Nanobody variants against a bacterial bleomycin resistance protein

The target, bleomycin resistance protein: MSKLVAARQVLAVKDLAVSVAFYRDGLGFSIDFASEDWCFLSRDGVQLMLGHCPNALPAAQIGDHAYFAYIEVEAVDDLHAELCARGLAALPPPEDKPWGMREFMLSTPDGHRIVFGQETDAA

The starting nanobody: EVQLVESGGGLVQPGGSLRLSCAASGFTIDNNSFIGWVRRAPGKGEELVAYLIGPNIFTWYADSVKGRFTISADISKNTAYLQMNSLRVEDTAVYYCARLVFDVSVKYVADYWGQGTLVTVSS

Computed backbone of the complex, before any changes:
Amino acid sequence: MSKLVAARQVLAVKDLAVSVAFYRDGLGFSIDFASEDWCFLSRDGVQLMLGHCPNALPAAQIGDHAYFAYIEVEAVDDLHAELCARGLAALPPPEDKPWGMREFMLSTPDGHRIVFGQETDAA
Amino acid sequence: EVQLVESGGGLVQPGGSLRLSCAASGFTIDNNSFIGWVRRAPGKGEELVAYLIGPNIFTWYADSVKGRFTISADISKNTAYLQMNSLRVEDTAVYYCARLVFDVSVKYVADYWGQGTLVTVSS
Repeated sequence: MSKLVAARQVLAVKDLAVSVAFYRDGLGFSIDFASEDWCFLSRDGVQLMLGHCPNALPAAQIGDHAYFAYIEVEAVDDLHAELCARGLAALPPPEDKPWGMREFMLSTPDGHRIVFGQETDAA
Repeated sequence: EVQLVESGGGLVQPGGSLRLSCAASGFTIDNNSFIGWVRRAPGKGEELVAYLIGPNIFTWYADSVKGRFTISADISKNTAYLQMNSLRVEDTAVYYCARLVFDVSVKYVADYWGQGTLVTVSS
């Protein structure tokens, strides 16, 4: 009986060194595997595969609501504070949304938009 | 034809300030720029002092300078800066601007260097 086991996000990045520094030093990911053209990173249960693609078009040109990932987080305000302390510039604070999540978003050097969200439990 | 030209070094007393400049040519400082300052003191190896990713994405500092040094970039001038405050005698070194890359052993290396600018901190 077949079973889907996990999903990993695969990102085309223009400059592998830039993105590895950003995810490791900026977002606190650990390197699981590295080569000339690939770097695999993880933090807790979130796994990324960065592929070197020097001809990639900037993801920021896709427009509104074209974000790359929605990452569920425990303690989203603590994560925001951590990322600011690591050196992320001008990171907008988390906001409560009408769909029951407290969220903030960031953009990566390649323009990938990542939302971090925590369920709002008003009780 | 990438070139990095440093300026702003000199002699300063302990507790003083200097601002180093790094004028870049052959590439444009953008969100995928990975630029750092490396210093070499007499008889010592190289120390990565600070780096930035993009002009407004992420900054990193070595513990030896955190809180005293600030790295920044001005895209209109295609120039990176290192503001050095509260200088100490142990900050005496030749300071190099570098465009950084990341090798698979997780060490930062540079693919382009400037010629360096001497900072001397003494009474």

The target site includes a helical stretch from Ala17 to Gly26, strand residues Ile31 and Ala34, the segment from Arg86 to Ala89, and a loop carrying Pro109. Numbering is sequential along each chain and follows no antibody scheme. All structures and outcomes here are computed predictions, not laboratory measurements. Changes are always in the binder, whose binding loops are CDR1, CDR2 and CDR3. Each candidate is made from and compared with the best design so far, initially the starting nanobody.

1. Q: In CDR2, Tyr51 rests on target Ala21 and hydrogen-bonds to Asp25, while binder Phe58 lies against target Asp25, Gly26 and Arg86 to Leu88. What do Y51E and F58S do? A: The candidate is far inferior by the score, with no reliable placement on the target. A carboxylate near Asp25 and the loss of two aromatic rings could both contribute.

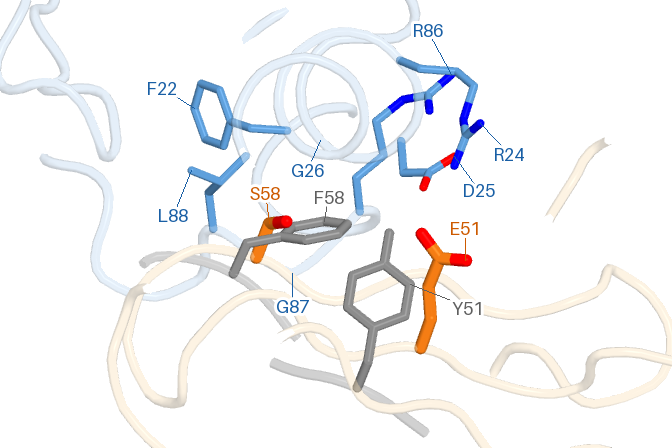
Y51E and F58S near target Asp25 and Leu88, with old side chains gray, new ones orange and target residues blue. Throughout, dashed lines are the polar contacts of just the one model drawn; the text counts only contacts that most of the models share.

2. Q: Ile53 in CDR2 nestles among target Val18, Ala21, Phe22 and Pro109. How does I53D fare? A: By the score it is far inferior, and its position is uncertain. Burying a charge in this nonpolar patch is probably costly.

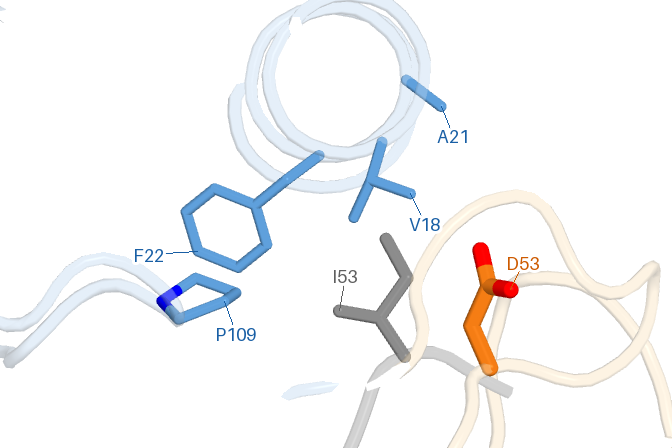
I53D with target Val18, Ala21, Phe22 and Pro109.

3. Q: Binder Tyr51 meets target Ala21 and Asp25, and Val104 in CDR3 touches target Ala34. What follows from Y51H with V104L? A: This pair is far inferior by the score and yields no dependable pose. The shorter histidine may not reach Asp25, though either change could be responsible.

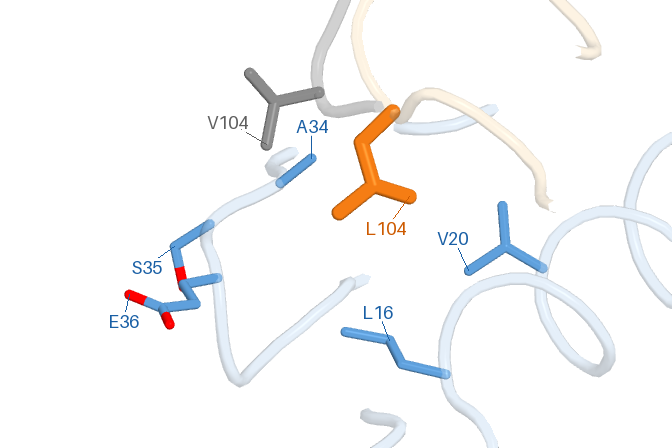
V104L near target Val20 and Ala34.

4. Q: Binder Phe58 spans target Asp25, Gly26 and Arg86 to Leu88. What about F58N alone? A: The result is far inferior by the score, and no clear arrangement emerges. A small polar amide likely cannot replace the ring's broad packing surface.

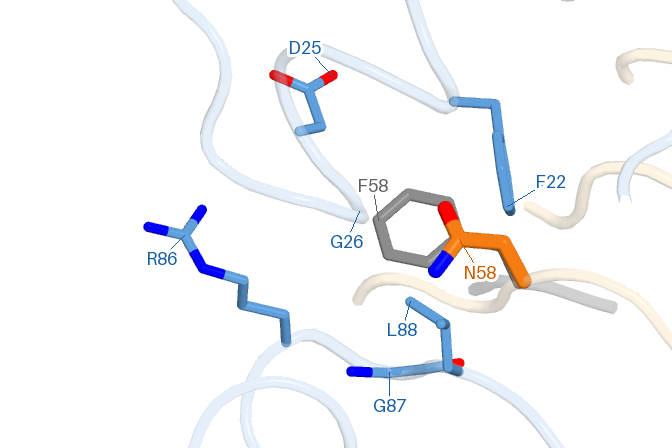
F58N with target Asp25, Gly26, Arg86 and Leu88.

5. Q: Ile57 in CDR2 contacts target Phe22 and Pro109 and shares a backbone hydrogen bond with Ala89. Val101 in CDR3 grazes target Ala17. How do I57Y and V101R compare? A: They are inferior by the score. Tyr57 keeps the backbone bond and Pro109 but trades Phe22 for Thr108, while Arg101 still only grazes Ala17. Binder Asn32 loses its hold on Pro109, suggesting that added bulk disturbs the fit.

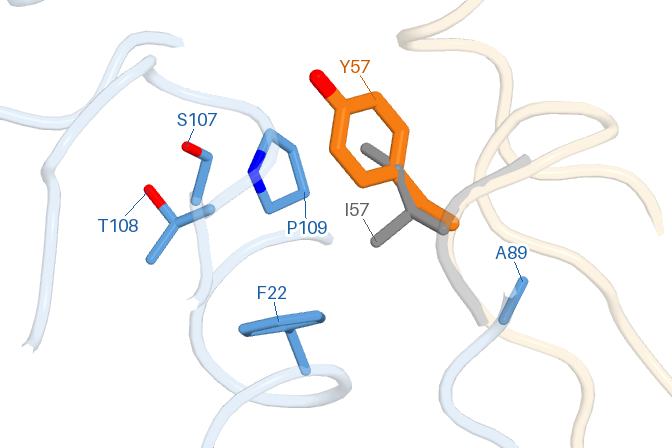
I57Y with target Phe22, Ala89, Thr108 and Pro109.

6. Q: Asn31 in CDR1 touches target Pro109, and Phe102 in CDR3 covers target Ala17, Val20 and Arg24. What do N31S and F102H bring? A: The candidate is about level by the score. Ser31 hydrogen-bonds to the Pro109 backbone, while His102 merely brushes Ala17, so a gain may offset a loss.

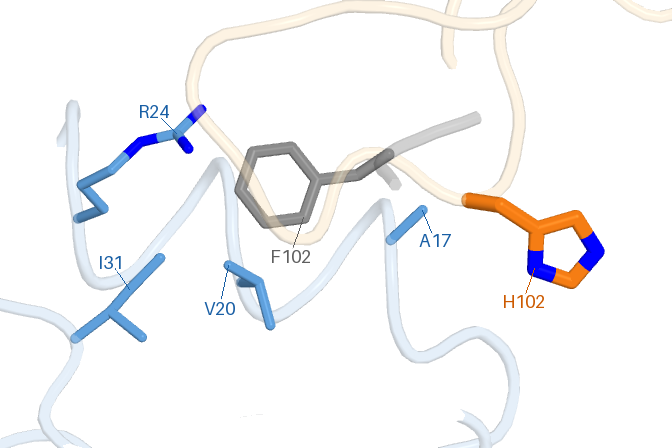
F102H near target Ala17, Val20 and Arg24.

7. Q: Binder Phe102 sits against target Ala17, Val20 and Arg24. How does F102L fare? A: Superior by the score, it becomes the best design so far. Leu102 keeps Ala17 and Val20, although packing against Arg24 goes and binder Val104 loosens from target Ala34. A compact nonpolar side chain may fit this helix face more comfortably.

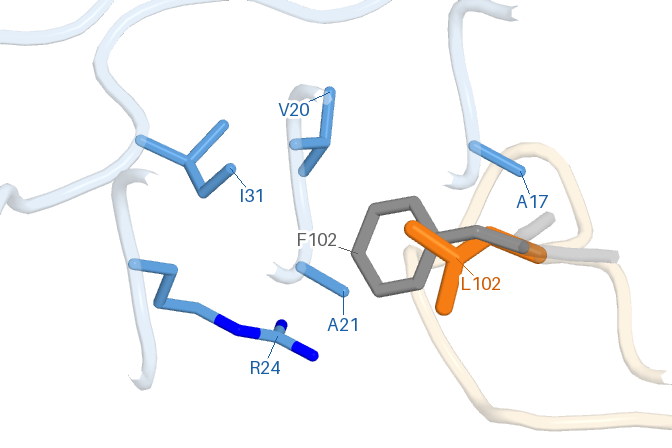
F102L with target Ala17, Val20, Ala21 and Arg24.

8. Q: Binder Phe58 bridges the target's Asp25 and Leu88 regions, while binder Val104 now only skims target Ala34. What happens with F58G and V104M? A: The pair is inferior by the score. Gly58 makes only faint contact, and Met104 finds no lasting partner. Binder Trp60 gains packing against target Gly26 and Leu88 and a hydrogen bond to the Arg86 backbone, perhaps partly replacing the missing ring.

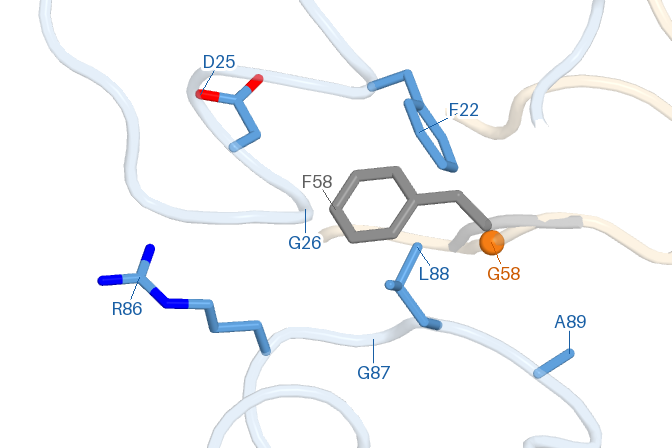
F58G near target Gly26 and Arg86 to Ala89.

9. Q: Binder Val101 scarcely reaches target Ala17. What does V101T do? A: It is superior by the score and is carried forward. Thr101 is equally marginal to the interface, so the contacts do not explain the gain.

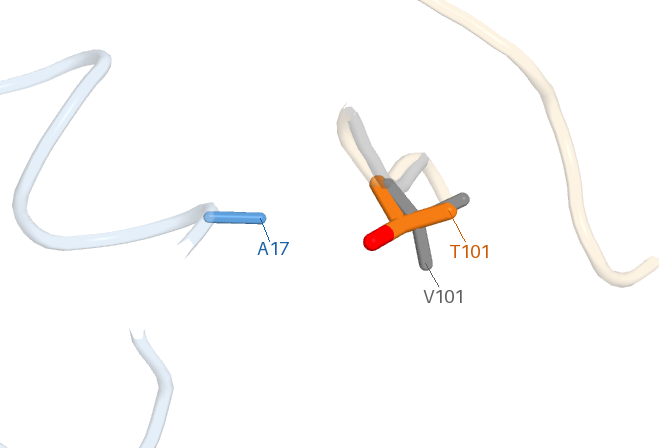
V101T beside target Ala17.

10. Q: In CDR1, Asn32 hydrogen-bonds to the target's Pro109 backbone, and Phe34 covers target Ala17, Val18 and Ala21. What comes of N32Y with F34L? A: By the score little changes, and neither is kept. Tyr32 exchanges the bond for packing against target Lys14 and Asp110, possibly an even trade, while Leu34 retains the ring's partners.

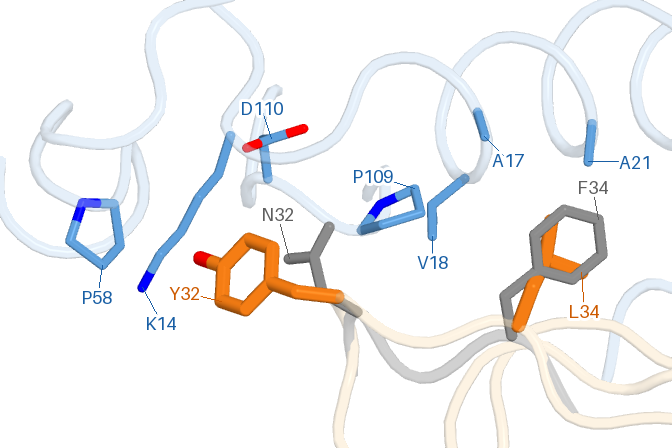
N32Y and F34L with target Lys14, Val18, Pro109 and Asp110.

11. Q: In CDR3, Val106 touches target Ile31 and hydrogen-bonds through its backbone to Arg24, while binder Tyr108 hydrogen-bonds to target Arg24 and Asp25. How do V106Y and Y108V fare? A: Together they are superior by the score, and both are kept. Tyr106 preserves the old contacts and adds target Ala34, while Val108 only brushes Arg24. Binder Asn31 gains packing against Pro109, but binder Phe34, Ile53 and Trp60 lose some of theirs. Wider coverage of the strand may outweigh the lost bonds, though neither change is tested alone.

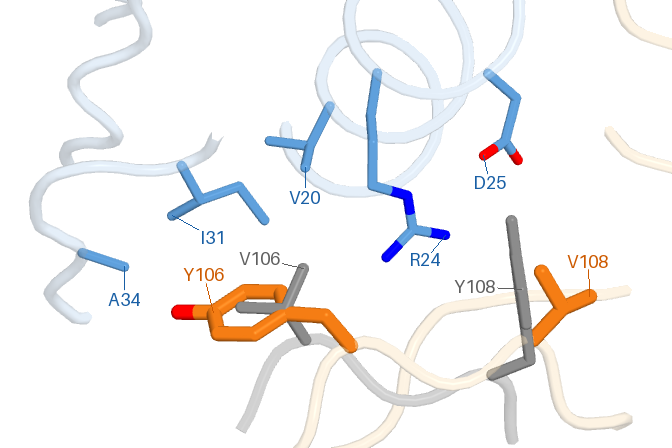
V106Y and Y108V with target Arg24, Asp25, Ile31 and Ala34.

12. Q: Binder Asn32 leans on target Pro109 and hydrogen-bonds to its backbone. What is the effect of N32Q? A: It is roughly equal by the score and is not adopted. The longer Gln32 keeps those contacts, reaches target Lys14 and hydrogen-bonds to Asp110. Binder Asn31 loses its Pro109 packing, which may cancel any benefit.

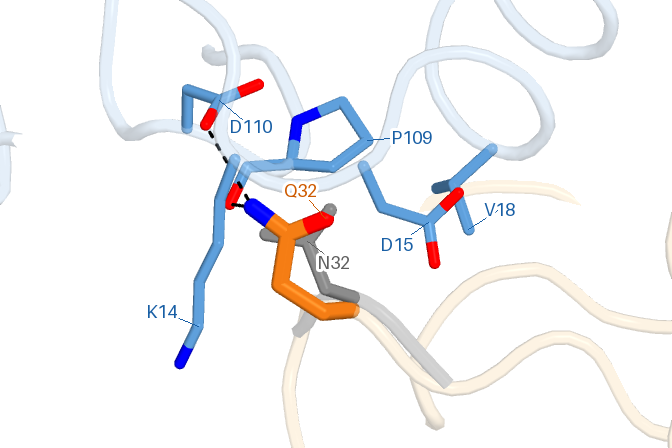
N32Q near target Lys14, Pro109 and Asp110.

13. Q: Binder Ile53 now contacts target Ala21, Phe22 and Pro109, and binder Thr101 grazes target Ala17. What about I53Y with T101V? A: Far inferior by the score, this candidate cannot be placed with confidence. Tyrosine may be too large for the space, although undoing V101T may also contribute.

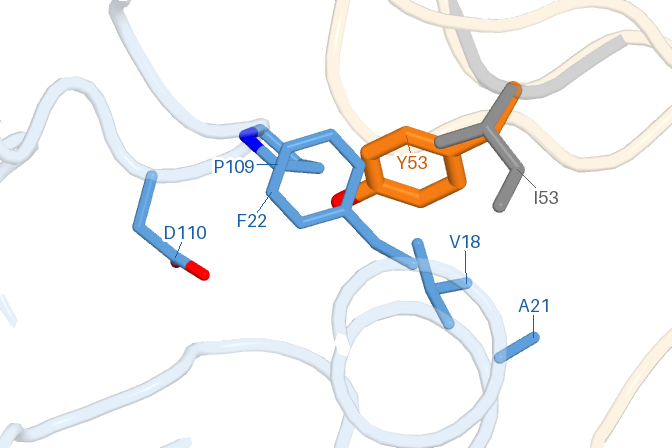
I53Y, laid onto the earlier design's pose, with target Ala21, Phe22 and Pro109.

14. Q: Binder Tyr51 hydrogen-bonds to target Asp25, and binder Ile53 sits among target Ala21, Phe22 and Pro109. How do Y51H and I53F compare? A: They are far inferior by the score, with no trustworthy pose. A lost bond, crowding at position 53, or both could explain this.

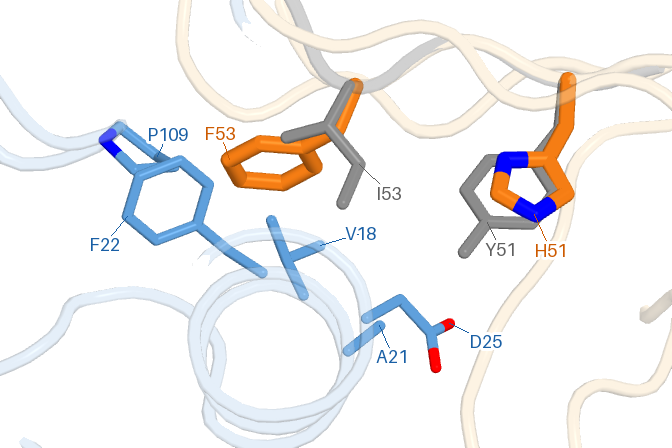
Y51H and I53F, laid onto the earlier design's pose, with target Phe22, Asp25 and Pro109.

15. Q: Binder Asn31 touches target Pro109, and binder Phe34 rests on target Val18 and Ala21. What do N31D and F34Q do? A: By the score the candidate is inferior. Both new residues make only glancing contact, although binder Ile53 regains Val18. Greater polarity probably suits these nonpolar surfaces poorly.

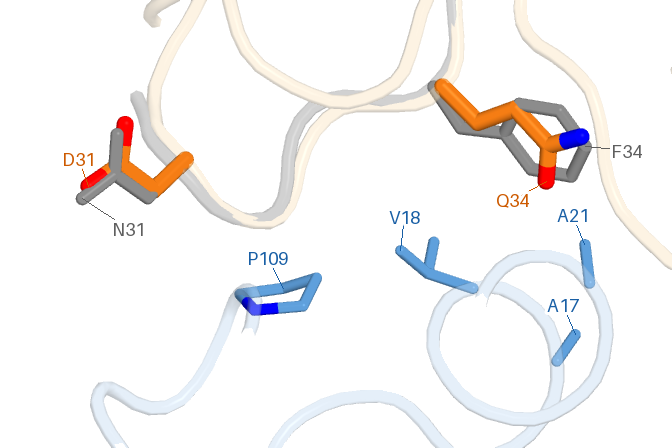
N31D and F34Q with target Ala17, Val18, Ala21 and Pro109.

16. Q: Binder Phe58 now contacts target Phe22, Asp25, Gly26 and Arg86 to Leu88. How does F58V fare? A: It proves inferior by the score. Val58 keeps only Phe22 and Leu88, and binder Ile53 loses target Pro109. Size appears to matter here as well as nonpolar character.

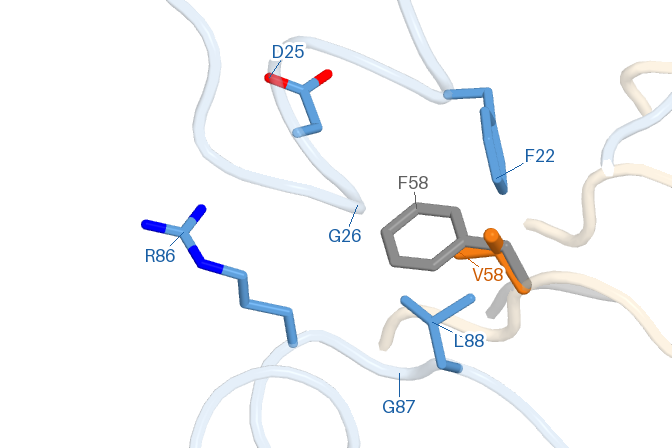
F58V with target Phe22, Asp25, Arg86 and Leu88.

17. Q: Binder Tyr106 lies on target Ile31 and Ala34, with its backbone hydrogen-bonded to Arg24. What follows from Y106I? A: The two designs are about even by the score, so Tyr106 stays. Ile106 keeps the bond and Ile31 but loses Ala34, suggesting that this contact is dispensable.

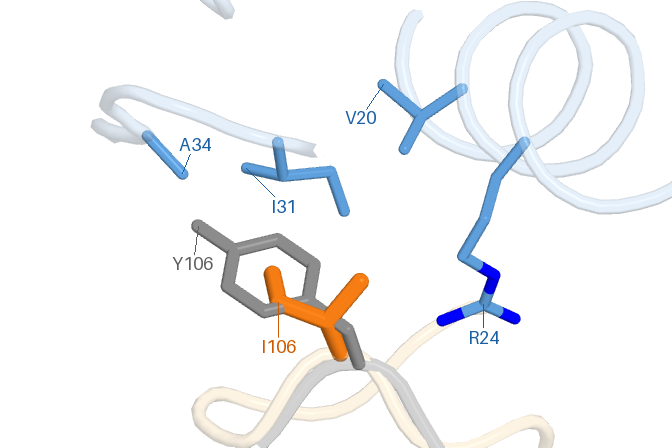
Y106I near target Arg24, Ile31 and Ala34.

The overall best is candidate 11, which carries V101T, F102L, V106Y and Y108V and is far superior to the start by the score.

Its sequence: EVQLVESGGGLVQPGGSLRLSCAASGFTIDNNSFIGWVRRAPGKGEELVAYLIGPNIFTWYADSVKGRFTISADISKNTAYLQMNSLRVEDTAVYYCARLTLDVSYKVVADYWGQGTLVTVSS

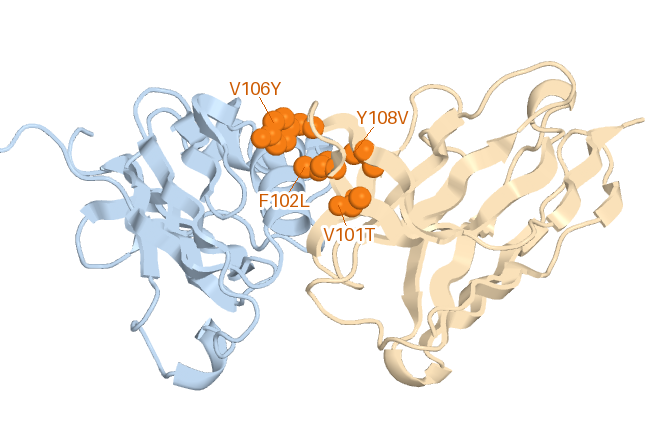
The final complex, with the target pale blue, the binder pale orange and side chains that differ from the start as orange spheres.

The predictions favor an interface anchored by CDR2. Binder position 58 does best with a broad ring between the target's helix and Arg86 to Leu88, and position 53 with a branched nonpolar side chain against target Ala21, Phe22 and Pro109. Binder Tyr51, bonded to target Asp25, appears worth keeping, though it is never changed alone. Binder Ile57 and Thr59 supply backbone bonds to target Ala89 and Gly87.

Around that core, the predictions favor leucine over phenylalanine at binder position 102, threonine at 101, and tyrosine or isoleucine at 106 alongside Val108. Position 34 seems to prefer a nonpolar side chain, while position 32 tolerates variety. For predicted binding, avoid a negative charge at 53 and small or polar residues at 58. Aromatic rings at 53 and replacements for Tyr51 also look unfavorable, although that evidence comes from paired changes.